User: What is the target, and where on it would a binder sit?

Reply: It is a bacterial regulatory protein of the ArsR family, whose members typically control transcription. The site is mostly helical, drawing on stretches near both ends of the chain and a little of the middle.

User: The design is an 86-residue minibinder, and these are the sequences.

Target: MLNDKNKKLLSLFSENKVLILKSLYECRENTCGCDLVATLGIPKNLVSYHLKQLREIGVVEETRCGKTKSYKIVDDEIERVGAILKIVELV

Starting binder: SKRKKYLEKLARKLLKKEIEKLERIAEISNSKVLRKAAKKLVKIKKKQLKNIKNYSEKELEIIVEKSIDNLKAFDLAIDTIAKVQQ

The two are predicted to dock like this:
């Protein structure tokens, strides 16, 4: 039961994680956290939470550009993320 | 025509494989969003299968082409879900 909860908490595929991944996938370039908040209409702290989880599992990388933080899908993960998004987009 | 009958047989085979893989995705995924999407797609594919004789030869070609691409994506999705959920 504890392992199931941990796996559920680490899932890529909550609604907000899917929306964040879709935005990053469509942009294909580094995206500022502020742009994600504005584009998705998701509270800033929730976007930060999901980005942290996606970084921890190696799907998203963070890059510092000056005083801002930018995010993109790790190159090796792009195809896998696209496969998941294809299922959601077909619906 | 001979070609249409061949495409019907092939489309049926591929659509059945899509349904199998989508049911697998719905079974293994911890994501409510992904399970719900996979289940909706199963319904859509079952409807296509049920109506297979109503499609034109050109429509069947499109179904076959899309199904081949979808099967590759669904296999990769299954592998990805297993890796992420470890």
């Amino acid at each position: 039961m504890l392992n199931d909860k941990n796996k559920k908490l680490l899932s890529l595929f909550s609604e907000n994680k899917v929306l964040i991944l879709k935005s990053l996938y469509e942009c294909r370039e580094n995206t500022c956290g502020c742009d994600l908040v504005a584009t998705l209409g998701i509270p800033k702290n929730l976007v930060s939470y999901h980005l942290k989880q996606l970084r921890e599992i190696g799907v998203v990388e963070e890059t510092r550009c000056g005083k801002t933080k930018s995010y993109k899908i790790v190159d090796d993960e792009i195809e896998r993320v696209g496969a998941i998004l294809k299922i959601v987009e077909l619906v | 025509s001979k070609r249409k009958k061949y495409l019907e047989k092939l489309a049926r085979k591929l659509l059945k494989k899509e349904i199998e893989k989508l049911e697998r995705i719905a079974e293994i995924s911890n994501s409510k969003v992904l399970r719900k999407a996979a289940k909706k797609l199963v319904k859509i594919k079952k409807k296509q299968l049920k109506n297979i004789k109503n499609y034109s030869e050109k429509e069947l070609e499109i179904i076959v082409e899309k199904s081949i691409d979808n099967l590759k994506a669904f296999d990769l999705a299954i592998d990805t879900i297993a890796k992420v959920q470890q």

How should I read your answers?

Reply: All the structures are computed, so every effect on binding is a prediction rather than a measurement. Each mutant is compared with the parent sequence, meaning the best design up to that point.

User: What is your verdict on Q85L in the binder: a help, a hindrance, or neither?

Reply: Neither, really, by the prediction. The starting binder has no reliable placement on the target, so there are no old contacts to compare. L85, in the binder's tail, lies against target K17 and V18, but that brings no clear gain, and the parent sequence keeps Q85.

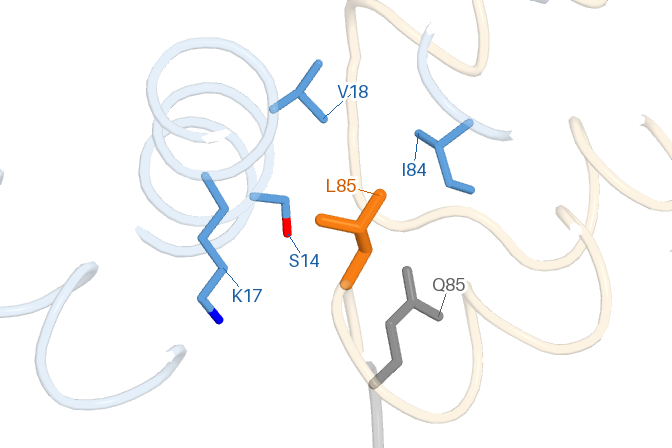
Q85L near target S14, K17, V18 and I84, with the old binder laid onto the new pose; in close-ups the old side chain is gray, the new one orange and target residues blue. Dashes in these pictures mark polar contacts in a single prediction; the text counts only contacts that most of the models share.

User: I'm thinking about K83R. Is it worth it?

Reply: Probably, yes. A gain in binding is predicted. The lysine version has no dependable pose, whereas R83, in the binder's third helix, forms a salt bridge with target E77 and a hydrogen bond to the backbone of target I57. Arginine's broad, charged tip may serve both partners well enough to offset the like charge of target R80 nearby. K83R joins the parent sequence.

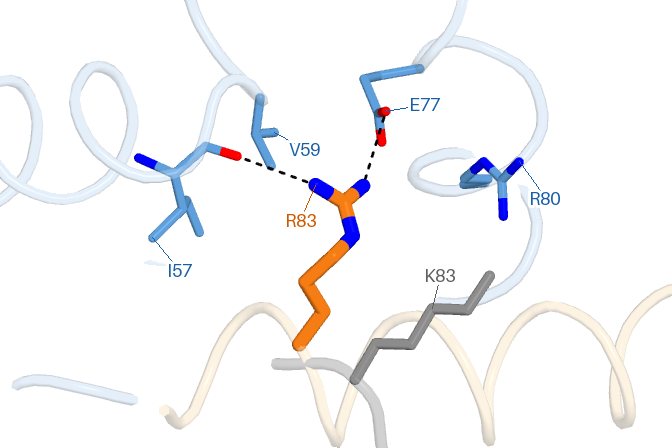
K83R with target I57, V59, E77 and R80.

User: Would S31A strengthen the binder's grip?

Reply: Yes, the predicted grip is much stronger, and S31A is kept. Either side chain rests on target S14 from the loop before the binder's second helix, but other contacts shift. Binder L34 moves from target I87 to V18, binder A37 moves from target V91 to V88, and binder V84 gains a backbone hydrogen bond to target K17. Removing the hydroxyl may let this region settle more snugly.

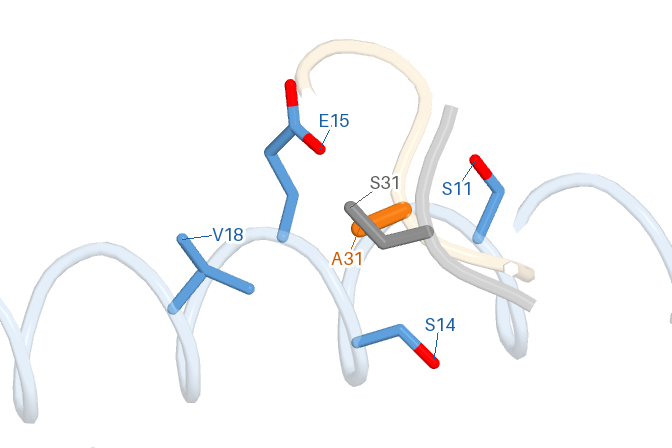
S31A with target S11, S14, E15 and V18.

User: Does L34F impair binding?

Reply: Yes, predicted binding is badly impaired. L34, in the second helix, nestles against target V18 and I84, while the mutant cannot be placed with confidence. Phenylalanine is also hydrophobic, so the likely trouble is a rigid ring too large for the space. L34 stays.

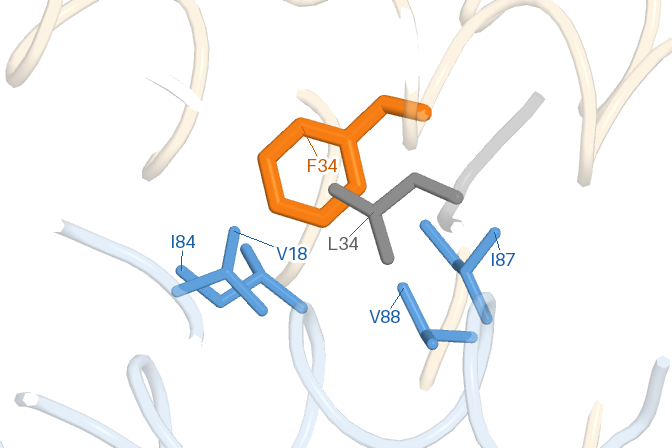
L34F with target V18, I84, I87 and V88.

User: Would the L76S mutant bind more weakly than the parent sequence, or more strongly?

Reply: Much more weakly, the modelling suggests. From the third helix, L76 lies across target E79, R80 and A83, and with serine no reliable pose emerges. Even charged residues have nonpolar stems that leucine can cover, and a short, polar serine probably cannot. The replacement is dropped.

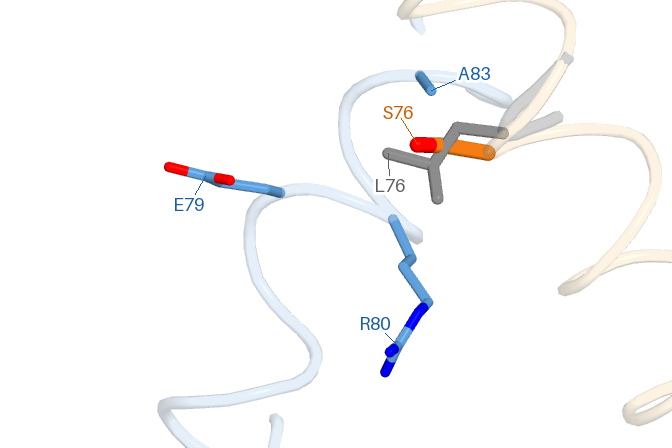
L76S with target E79, R80 and A83.

User: Tell me plainly whether F74R helps or harms.

Reply: It harms predicted binding severely. F74, in the third helix, presses on target I87 and L90, whereas arginine only grazes I87. Binder K40 also loses target V91, and binder L41 loses both L90 and V91. A charge in place of the ring seems to loosen this whole hydrophobic cluster, so F74 remains.

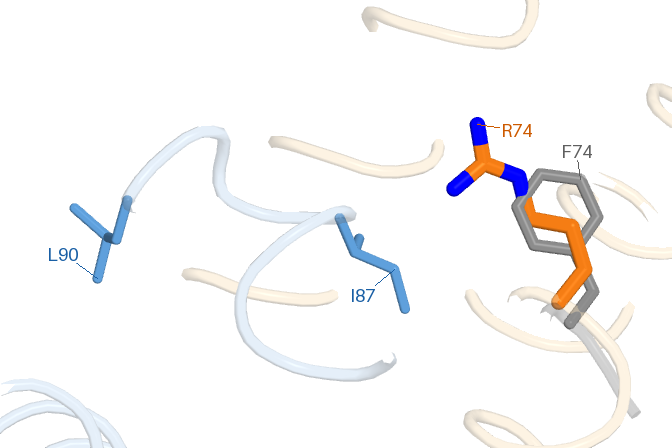
F74R with target I87 and L90.

User: Is L41Y a help, a hindrance, or neither?

Reply: A major predicted hindrance. L41, in the second helix, covers target I87, L90 and V91. Tyrosine keeps I87, meets target E89 and hydrogen-bonds to the backbone of target K86, but gives up L90 and V91. Binder K40 trades target V91 for a salt bridge with E89, and binder K32 and V33 lose their backbone hydrogen bonds to target E15. The new polar links apparently cannot repay those losses, and L41 is retained.

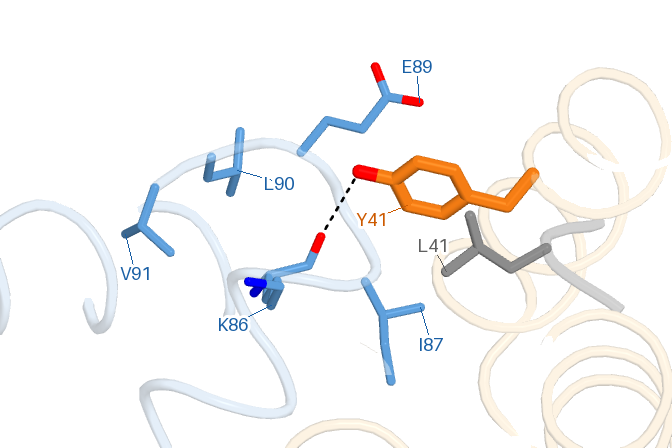
L41Y with target K86, I87, E89, L90 and V91.

User: What about L76E? Is that worth making?

Reply: Probably not; binding is predicted to fall steeply. Leucine's contacts with target E79, R80 and A83 give way to an uncertain pose. Glutamate could in principle pair with R80, but it would also bring a like charge near E79. Together with serine, it suggests that this position needs nonpolar bulk. L76 stays.

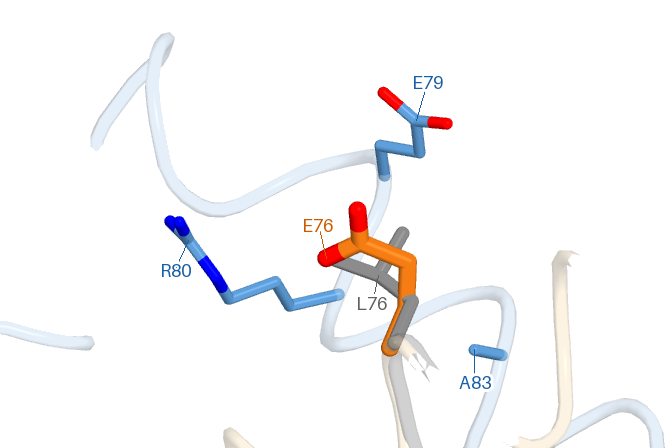
L76E with target E79, R80 and A83.

User: Would V33F tighten the hold on the target?

Reply: No, the predicted hold is far weaker. V33, early in the second helix, touches target E15, V18 and V88, and its backbone hydrogen-bonds to E15. Phenylalanine keeps the packing and adds target S14, while binder L34 and A73 pick up target I87 and A83, respectively. However, the backbone bonds from binder K32 and V33 to E15 vanish, as do binder N30's bond to target S11 and binder A31's contact with S14. The ring may pry the loop away, and it is not kept.

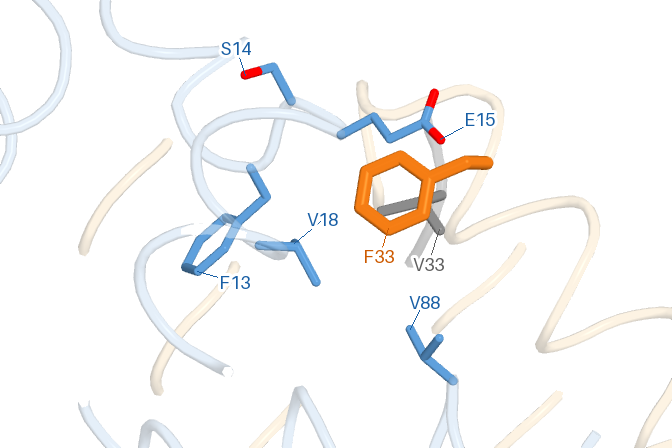
V33F with target F13, S14, E15, V18 and V88.

User: Is binding impaired by R83N?

Reply: Yes, heavily, in the prediction. Binder R83 pairs with target E77, while the shorter, neutral asparagine finds no lasting partner. Farther off, binder K32 and V33 lose their bonds to target E15, and binder L34 leaves target V18. Escaping the like charge of target R80 appears to be worth less than the salt bridge, so arginine remains.

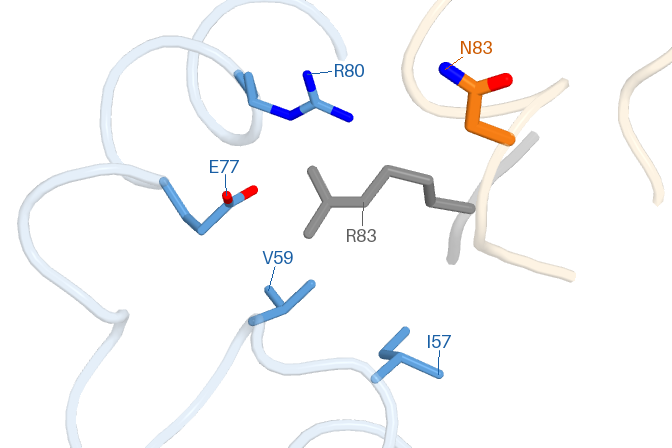
R83N with target I57, V59, E77 and R80.

User: Should the A77L mutant bind more weakly or more strongly?

Reply: Far more weakly, by the prediction. Binder A77, in the third helix, fits against target A83 and I87, and leucine leaves the complex without a trustworthy pose. The helices probably approach too closely here for much more than a methyl group. The parent sequence keeps alanine.

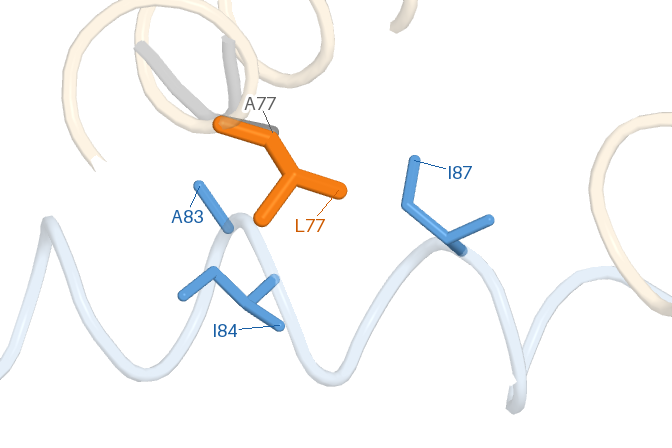
A77L with target A83, I84 and I87, the mutant laid onto the earlier design's pose.

User: Put simply, does I25A help or harm?

Reply: It harms predicted binding. I25 reaches from the first helix to target I87, which alanine only brushes, and binder V84 loses its backbone bond to target K17. Isoleucine's length seems necessary to help cover I87, so it stays.

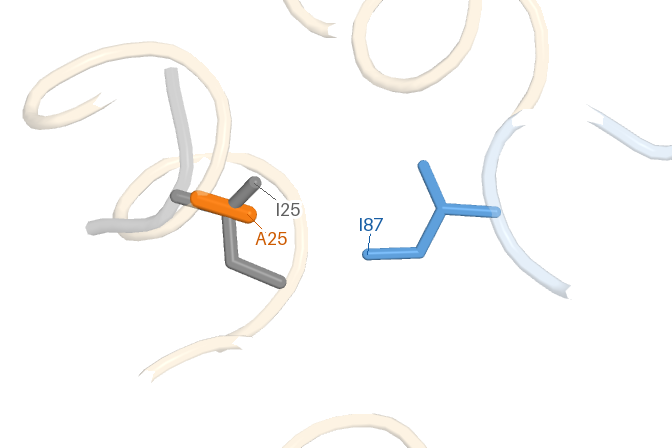
I25A with target I87.

User: What is your verdict on K32R?

Reply: Neither help nor hindrance is predicted. At the start of the second helix, both residues hydrogen-bond to target E15 through their backbone. That plausibly explains why exchanging one long, positive side chain for another matters little. The parent sequence is unchanged.

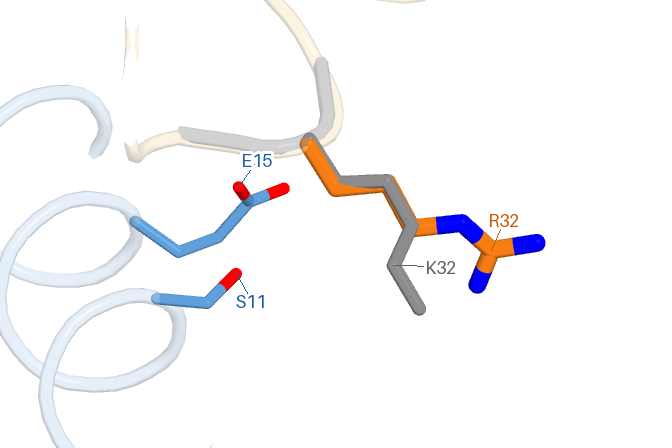
K32R with target S11 and E15.

User: Next I'm considering D69Y. Worth it?

Reply: Probably not; a large drop in binding is expected. D69, in the third helix, hardly meets target K86. Tyrosine does lie against it, and binder A31 gains target E15, but binder A73 loses K86 and binder V84 loses its bond to target K17. Removing a negative charge near the lysine may contribute, though the contacts do not explain so large a fall. D69 remains.

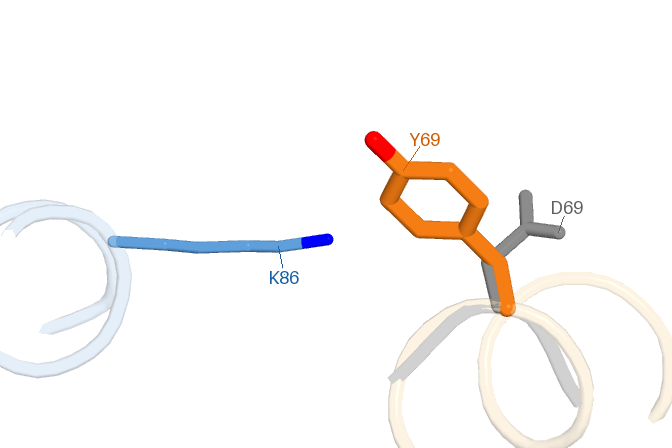
D69Y with target K86.

User: Would Q85L strengthen the grip of the current parent sequence?

Reply: Yes, it strengthens predicted binding and is carried forward. Q85 only skims target S14, whereas L85 makes a backbone hydrogen bond to it and settles on target K17, V18 and I84. Binder V84 shifts from target K17 and L21 to I57 and V59. The same replacement makes little difference in the starting binder, so leucine's nonpolar packing may pay off only once S31A/K83R is in place.

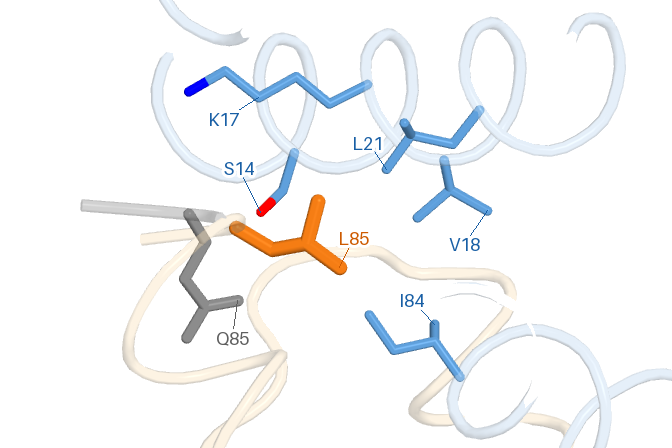
Q85L with target S14, K17, V18, L21 and I84.

User: Does T80R impair binding?

Reply: Yes, predicted binding suffers greatly. Binder T80, in the third helix, sits against target R80 and I84, and the mutant has no convincing placement. A long, positive side chain probably crowds this spot and repels the target's arginine. Threonine stays.

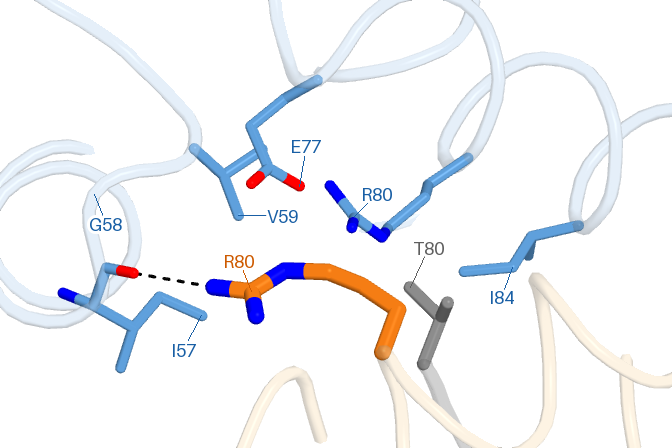
T80R with target I57, G58, V59, E77, R80 and I84.

User: Which design comes out best overall?

Reply: The S31A/K83R/Q85L mutant. It is predicted to bind far better than the start, with a confidently modelled interface.

Its sequence is: SKRKKYLEKLARKLLKKEIEKLERIAEISNAKVLRKAAKKLVKIKKKQLKNIKNYSEKELEIIVEKSIDNLKAFDLAIDTIARVLQ

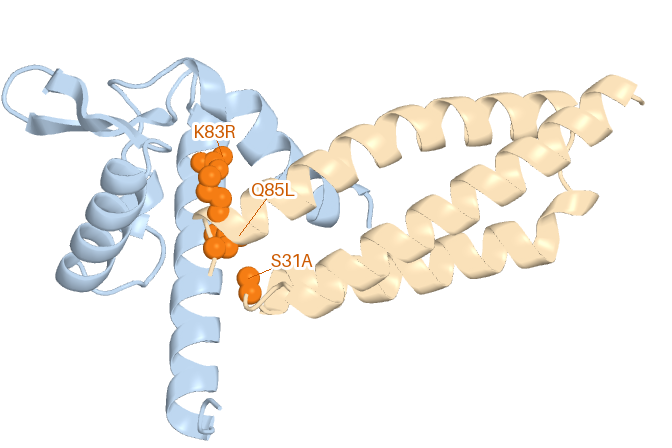
The whole final complex, with the target pale blue, the binder pale orange and side chains that differ from the start as orange spheres.

User: So what does this target want from a binder?

Reply: The predictions favor a closely fitted hydrophobic core. Binder I25, L41 and F74 gather around target I87, with the latter two extending to L90. Binder V33, L34 and L85 cover target V18, and binder L76 supplies nonpolar bulk over target E79, R80 and A83. Compact side chains suit the close approaches, with alanine at binder positions 31 and 77 and threonine at 80.

Around that core, they favor arginine at binder position 83 for target E77, and intact backbone hydrogen bonds from binder N30, K32 and V33 to target S11 and E15. Lysine and arginine serve about equally at binder position 32.

They disfavor aromatic rings at binder positions 33, 34, 41 and 69, enlarging 77 or 80, shortening 25 or 83, and polar or charged replacements at 74 and 76. An added contact tends not to help when it displaces the packing and backbone bonds already there.